# A helical minibinder against a phage adenine methylase

An isoleucine stood out from a surface loop of the target, an adenine-specific methylase from an unclassified Caudoviricetes phage, offering a hydrophobic knob among mostly polar neighbors. A 64-residue minibinder was modelled against this site and mutated in successive variants, each compared with the best design so far, called the parent sequence. All structures and binding effects described here came from a structure prediction model, and none from laboratory testing.

Target sequence, possibly one domain of the enzyme: MKQAEDQTTIDAFAAPTVASHYQALAPCTLNRVSGKRWLGSETPDDVRSKQRTPKWLFNVLNKRYGGPDGFNLDAAADAENSHCIAHYNEEQNSLLQEWASYEYVFCNPPFDDLNPWVEKAIAECKLGKNVTVAMILPHDVSVAWAHRAIINSAEIIHVISDGKASGRVAFIDPISKKPRKKNNKGTMICIFKSKKKMCKTLYLSRTALEVEGGGEY

Starting binder: MSEEEKIEELQEKTKRNLRRLMRKGALDNVEQYLENVKPYMKYFDEPTLEFLRDIEEKVKELKS

Predicted starting complex, target first:
Amino acid sequence: MKQAEDQTTIDAFAAPTVASHYQALAPCTLNRVSGKRWLGSETPDDVRSKQRTPKWLFNVLNKRYGGPDGFNLDAAADAENSHCIAHYNEEQNSLLQEWASYEYVFCNPPFDDLNPWVEKAIAECKLGKNVTVAMILPHDVSVAWAHRAIINSAEIIHVISDGKASGRVAFIDPISKKPRKKNNKGTMICIFKSKKKMCKTLYLSRTALEVEGGGEY
Amino acid sequence: MSEEEKIEELQEKTKRNLRRLMRKGALDNVEQYLENVKPYMKYFDEPTLEFLRDIEEKVKELKS
């Protein structure tokens, strides 16, 4: 019944690559645009700036925005903590890599320098025809990177309180590997898409999202 | 979900992702994907392993 269709399909699709040109598109040699390099992971502060996504949050975003098969790329993760088989770790420097060929991309970037991550997501969505990037961001709407993210988003989720329990997401600490007891920042999630017509804005409680995502850490 | 169901889903998603990457010509990403699945290959069935070998050979040919 089912046959090895893969062999014939593979040969038909071995076309020239967009990925072979990505080195010229990303200015990987810029030492500092906003004072920090993503590749500076040798200090404890650089490690601590990399909050890990609790499983429930990945699950709900995956369900809502991961397309038919779920997210295909975790753009900022190590193999140990990645939610996807495909990922880019700090040594590889995700900003220099191609995202668009994966089509459905999850990204929880380090929060110490967000501008290049927001611009990367925007650029990748323009390069592909059907690219979706779901990006976790702190809720600080009055700064320049947030302007770019908000204006270019197809959908924004503002994570709020339910009126009793806090709306603050407990991200996983990369050192202790446990949910952090305190998070000083609210969370918004920006959905970038290749085909954006209007921005849809949602206010969803952290507790409701946690239930929808299965509650796992 | 059982461990067997997780492996079957991984096999199918692996094949779909590799087909997509090949179709888009993203050969560096194909190579990285092949490297990333290595820890799971001992659980894959023979048709999937043959598919991975065919992809690996084609990528080497296209990059030579």

That isoleucine, I85, was surrounded by the binder's L10, Y33, N36 and Y40. Binder helix 1 ran past the target's D69, N72, S101, Y102 and E103, while helix 2 made hydrogen bonds to the target's Y88, Q92, E98 and S101. Helix 3 lay outside the main interface.

## The I85 loop and helix 1

L10I, in helix 1, was computed to be favorable and became the parent sequence. Leucine had rested against the target's I85, whereas isoleucine only grazed it. The pose shifted, however: binder N29 gained a hydrogen bond to the backbone of target E98, N36 reached target H87, and V37 met I85 as Y40 drew away. The benefit probably came from this reseating of helix 2.

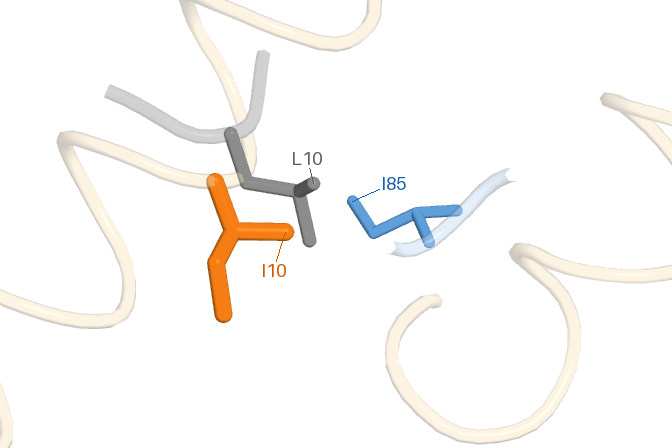
L10I beside target I85, with the old side chain in gray, the new one in orange and target residues in blue. These views use one predicted model apiece and draw its polar contacts as dashes; the text goes by what most predictions agree on, which may be fewer bonds.

With N17D/R20Q/M22K/G25L, predicted binding was greatly reduced, and the variant was dropped. The model could not place it reliably. In the parent, helix 1 residue N17 had touched the target's N72 and R20 had formed a salt bridge with its E103, while M22 and the loop residue G25 had no lasting contact. Removing a positive charge and adding a negative one plausibly suited this acidic surface poorly, but the four mutations could not be judged separately here.

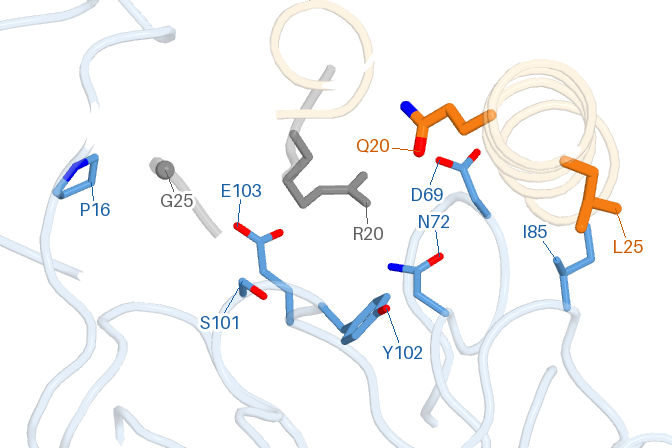
R20Q and G25L laid onto the parent's pose, with target residues including P16, D69, N72 and E103.

The helix 2 mutation Y40F was inferior by the score and was not kept. Tyrosine had only brushed the target's I85, and phenylalanine made no persistent contact. As the pose moved, binder N36 lost its packing against target I85 and H87. Removing a single hydroxyl thus seemed to disturb a neighbor, although the contacts did not reveal how.

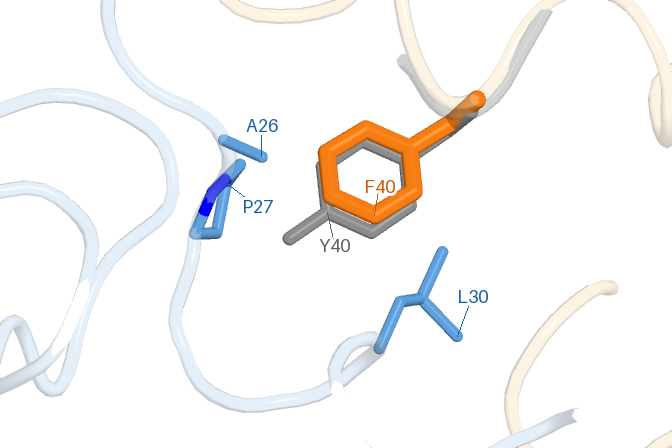
Y40F with target A26, P27 and L30, the old binder laid onto the new pose.

## The H87–Y88 edge and the binder's turn

Q32H, also in helix 2, made the binder more likely to bind, by the model, and was carried forward. Glutamine had hydrogen-bonded to the target's Q92. Histidine instead bonded to the backbone of target H87 and lay against Y88. Binder Y40 regained I85, while Y33 lost a contact with target Y102. A compact polar side chain that combined backbone recognition with packing apparently fitted this edge better than the flexible glutamine.

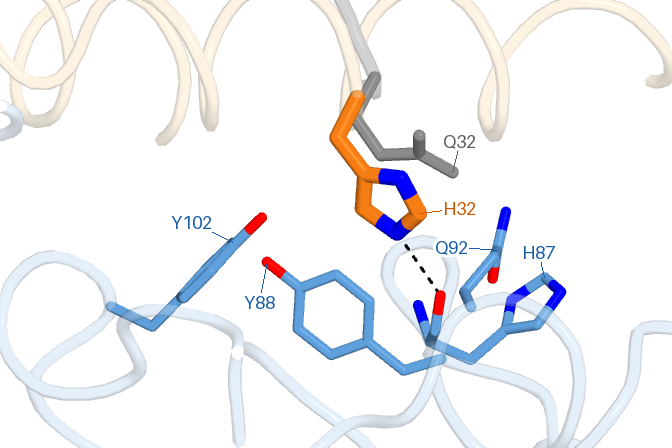
Q32H among target H87, Y88, Q92 and Y102.

Tested alone, G25L was computed to be strongly unfavorable and was discarded. The glycine sat in the turn between helices 1 and 2, in faint contact with the target's P16 and T17; with leucine, no dependable binding mode emerged. Glycine allows backbone angles that are costly for other residues, so leucine may have strained the turn or crowded the target. This mutation could by itself have accounted for the earlier four-mutation result.

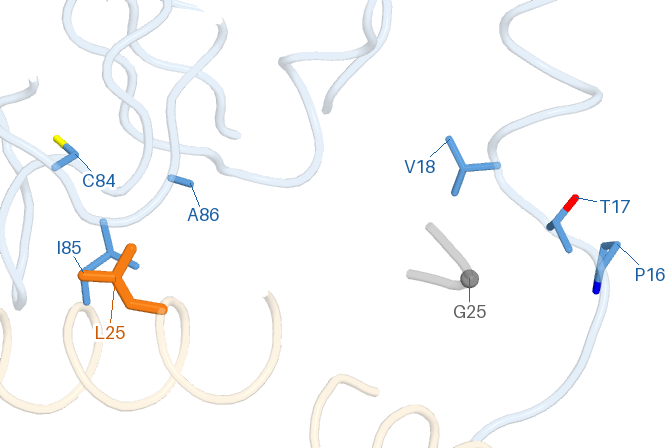
G25L laid onto the parent's pose, with target residues including P16, T17 and V18.

## The outer surface and the S101–Y102 face

E50Q, in helix 3, left predicted binding essentially unchanged, so the parent stayed. Neither side chain made a sustained contact with the target, and the lost charge seemed immaterial. The pose shifted and binder M22 parted from the target's F13, at no evident cost.

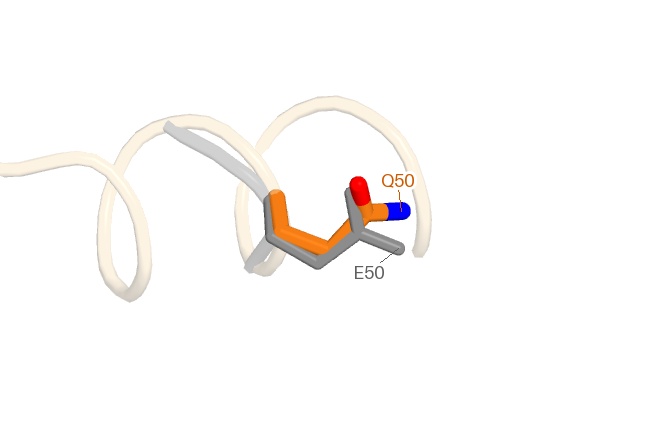
E50Q, with the old binder laid onto the new pose and no target residue near enough to draw.

The helix 1 mutation Q11E was likewise computed to be neutral and was set aside. Both glutamine and glutamate stayed clear of the target. Again the pose moved and binder M22 left target F13, suggesting that this contact was dispensable. An added negative charge was tolerated at this distance from the site.

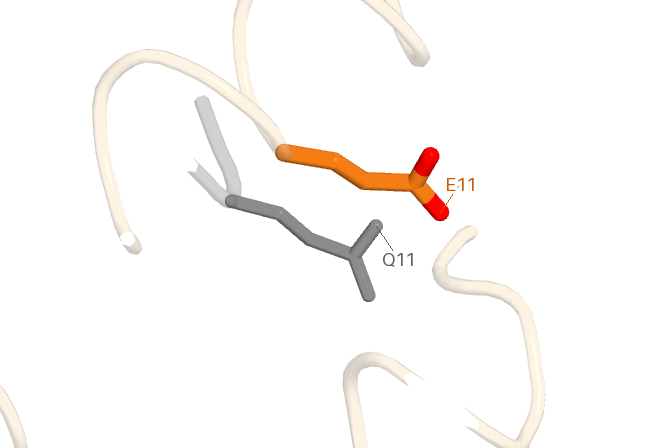
Q11E, with no target residue close enough to be shown.

R19T/G25L/L27T/N29F was far inferior by the score and was rejected. Its position on the target was uncertain. In the parent, helix 1 residue R19 had hydrogen-bonded to the target's T9, and L27 had made no regular contact. N29, early in helix 2, had bonded to target Y88, E98 and S101, a network that a phenylalanine side chain could not reproduce. Since G25L had been very damaging alone, the other mutations could not be assigned a share of the loss.

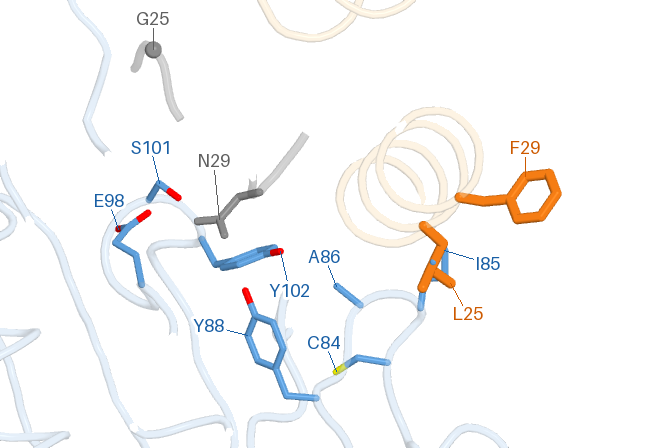
N29F and G25L laid onto the parent's pose, with target residues including Y88, E98, S101 and Y102.

L21E/A26S/Y40A/D54F was much less likely to bind, by the model, and the parent was retained. No convincing complex was predicted. Helix 1 residue L21 had nestled against the target's S101 and Y102, and the loop residue A26 had skimmed E98 and S101. Y40 had leaned on I85, and helix 3 residue D54 on the target's own I10. Putting a carboxylate in place of leucine, near target E98 and E103, was a plausible cause, though it was not tested alone.

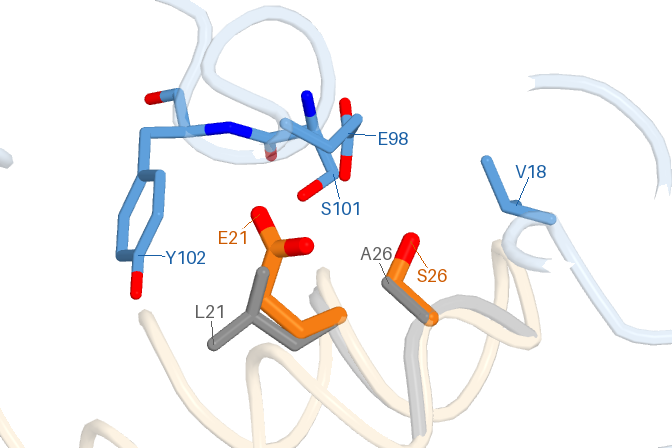
L21E and A26S laid onto the parent's pose beside target V18, E98, S101 and Y102.

For K58Q, in helix 3, predicted binding stayed about level, and the mutation was not adopted. Neither lysine nor glutamine engaged the target consistently. Only the contact between binder M22 and target F13 disappeared, so this positive charge appeared unnecessary.

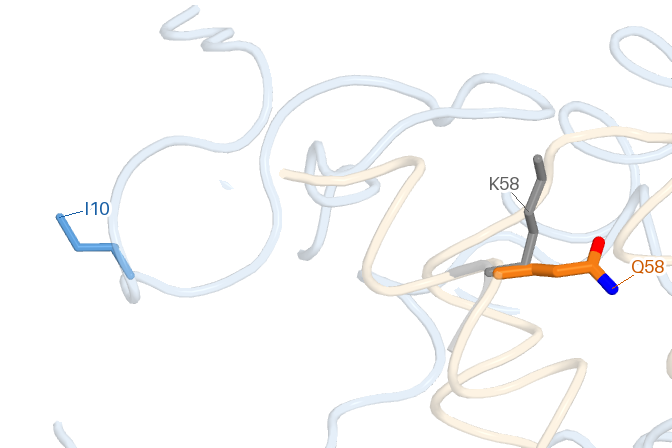
K58Q and the target's I10.

## The acidic side chains D69 and E103

With R16K/N17V/R20K/K58R, predicted binding was improved, and the variant became the parent sequence. Along helix 1, K16 preserved the salt bridge to target D69, and K20 formed one with E103, which R20 in the parent had merely touched. V17 gave up asparagine's hydrogen bond to target N72 but fitted against both N72 and Y102. In the shifted pose, binder K13 took over hydrogen bonding to N72 and M22 left target F13, while R58 remained out of contact. Better charge pairing and added nonpolar packing offered a reasonable explanation, but no single mutation could be credited.

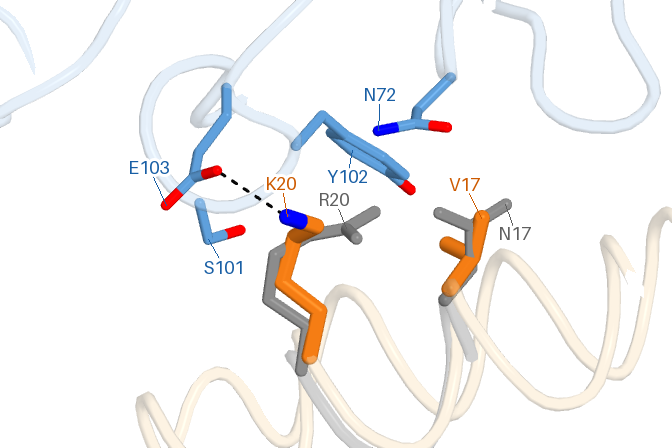
R20K and N17V with target N72, S101, Y102 and E103.

L21K/A26S/Y33M/N36R was computed to be highly unfavorable and went no further. The model found no trustworthy placement for it. The mutations replaced the leucine against target S101 and Y102, the alanine beside it in the turn, and two helix 2 residues on the I85 loop. Y33 had covered target I85 and A86, and N36 had lain along I85 to H87, bonding to the H87 backbone. Long, flexible side chains may have fitted these close contacts poorly. Both variants that put a charge at position 21 fared badly, but both also carried A26S and other changes.

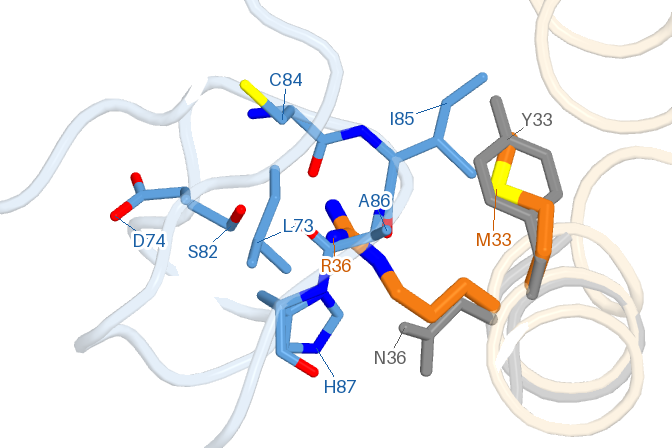
N36R and Y33M laid onto the parent's pose, with target residues including I85, A86 and H87.

K24N, at the end of helix 1, was on a par with the parent by the score, and lysine was kept. It had rested against target S101 and formed a salt bridge with E103. Asparagine hydrogen-bonded to E103 and the S101 backbone instead, while the pose shifted and binder N36 lost its packing with H87. Neutral hydrogen bonds could apparently stand in for the ion pair here.

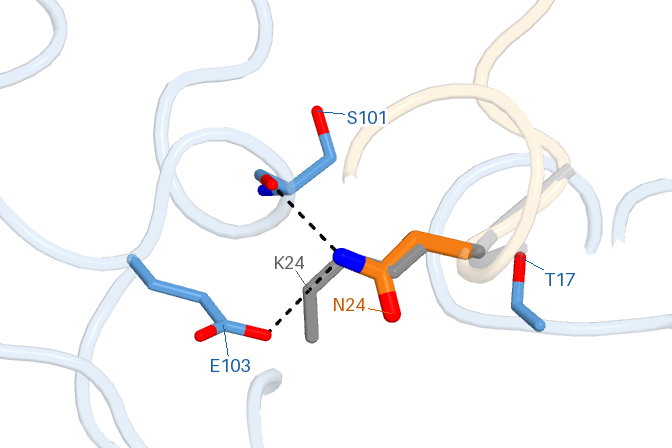
K24N near target T17, S101 and E103, the old binder laid onto the new pose.

Predicted binding was sharply reduced by K16E/K20R/N36Q/V37L, which was not carried forward. E16 placed a negative charge next to the target's D69, where lysine had made a salt bridge. R20 paired with both D69 and E103. In helix 2, Q36 bonded to target H87 but lacked asparagine's contacts with I85 and A86, and L37 touched I85 as valine had. Charge repulsion was the most obvious suspect, although poorer coverage of the I85 loop may have contributed.

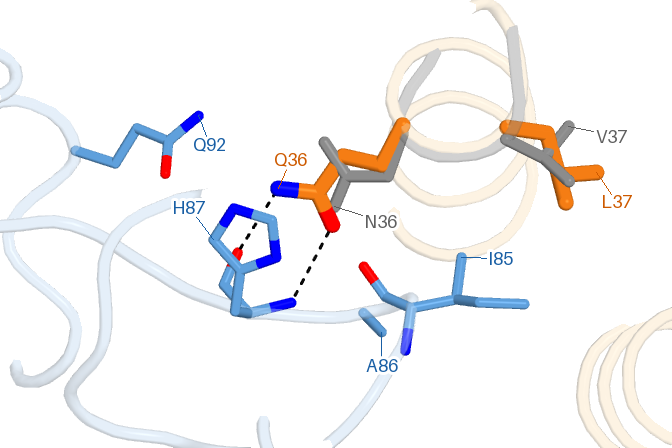
N36Q and V37L with target I85, A86, H87 and Q92, the old binder laid onto the new pose.

## Between Y102 and the I85 loop

On its own, N29F in helix 2 was computed to be unfavorable, and the parent stood. Phenylalanine touched the target's Y22, E98, W99, S101 and Y102, and its backbone bonded to Y102, but asparagine's hydrogen bonds to Y88, E98 and S101 were gone. The pose shifted, bringing binder H32 to Y102 and D28 near the like-charged E98. Binder V17, K20 and N36 lost packing with target N72, E103 and H87, respectively. The broader contact of the ring evidently did not compensate for these disruptions.

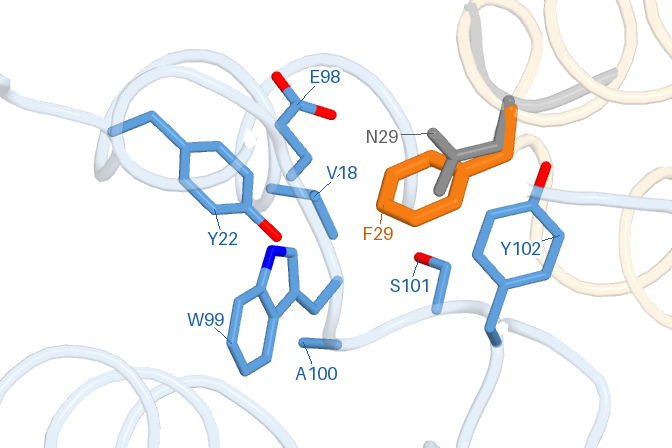
N29F with target residues including Y22, E98, W99 and Y102, the old binder laid onto the new pose.

I10V, in helix 1, left the binder about as likely to bind, by the model, and was not taken up. Isoleucine in the parent had sat against the target's I85, and the shorter valine scarcely reached it. As with L10I, close contact from this position seemed unimportant. Branching near the backbone, which isoleucine and valine share and leucine lacks, may have mattered more.

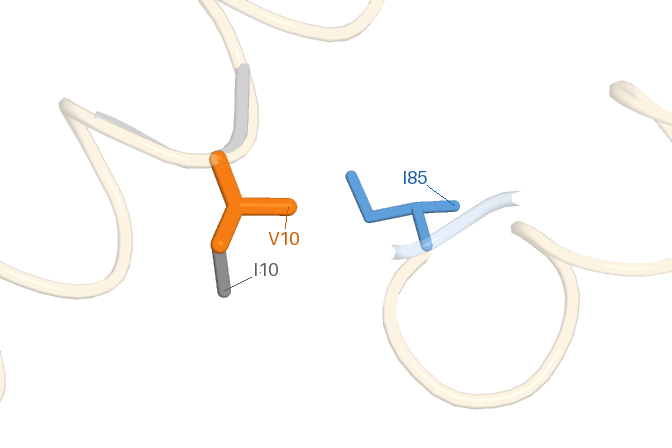
I10V beside target I85, the old binder laid onto the new pose.

Predicted binding was virtually unchanged by H32N in helix 2, and histidine remained. Asparagine kept both the hydrogen bond to the target's H87 backbone and the packing with Y88, and it added a bond to Q92. An aromatic ring therefore seemed unnecessary. The features that histidine and asparagine shared appeared to count for more than the Q92 bond, which the original glutamine had also made.

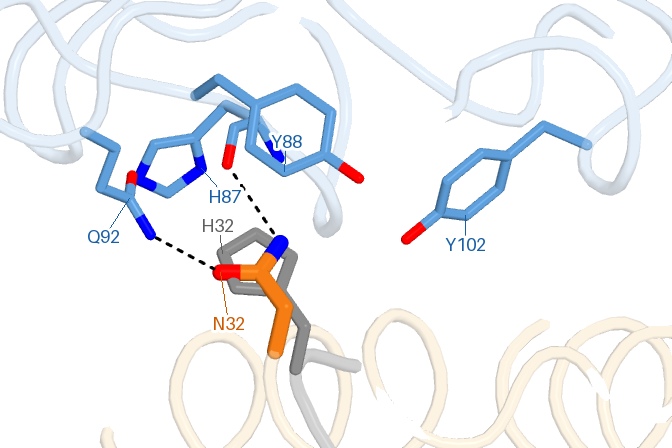
H32N with target H87, Y88, Q92 and Y102.

The neighboring mutation Y33I was inferior by the score and was rejected. Tyrosine had spanned the target's I85 and A86, whereas isoleucine touched A86 and Y102 and left I85. Binder V17 lost Y102, and N36 lost A86 and exchanged its hydrogen bond to the H87 backbone for one to I85. The broad ring probably both covered I85 and kept its neighbors in register.

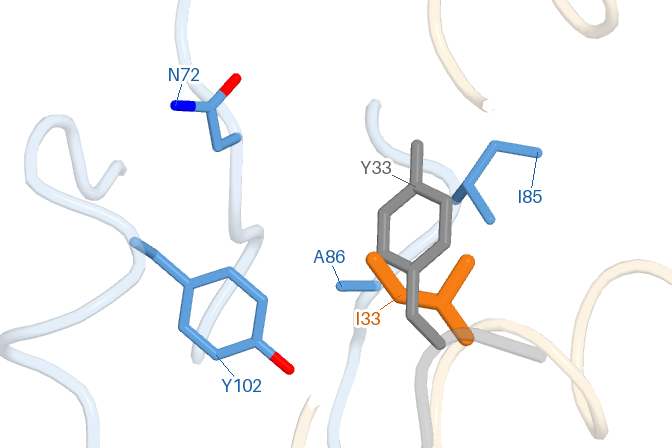
Y33I among target N72, I85, A86 and Y102.

## The assembled interface

The best design carried L10I/R16K/N17V/R20K/Q32H/K58R. It was far superior to the starting binder by the score, and its interface was predicted with confidence.

Final binder: MSEEEKIEEIQEKTKKVLRKLMRKGALDNVEHYLENVKPYMKYFDEPTLEFLRDIEERVKELKS

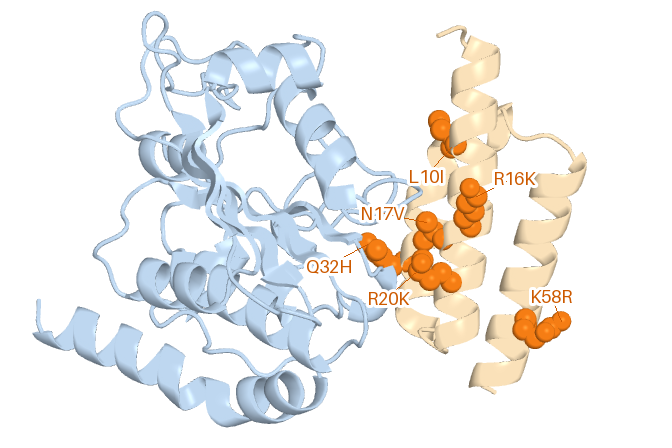
The final complex, with the target in pale blue, the binder in pale orange and side chains that differ from the start as orange spheres.

The predictions favored a binder that enclosed the target's I85 loop with aromatic Y33, aliphatic V37 and compact, polar N36, with isoleucine or valine at position 10. At position 32 they favored histidine or asparagine, able to bond to the target's H87 backbone while resting against Y88. N29 supplied the hydrogen bonds to target Y88, E98 and S101, and nonpolar V17 and L21 lay against Y102.

Along the acidic stretch, the preferred design used K13 to bond to target N72 and the backbone from D69 to F71, K16 to pair with D69, and K20 to pair with E103. Position 24 accepted either lysine or a neutral hydrogen-bonding asparagine, and the changes tried at positions 11, 50 and 58 alone made little difference.

The predictions argued against leucine in place of the turn's G25, phenylalanine in place of N29 or Y40, and isoleucine in place of Y33. Less certainly, because the evidence came from combined mutations, they also disfavored a charge at position 21, longer side chains at position 36, and an acidic residue facing the target's D69.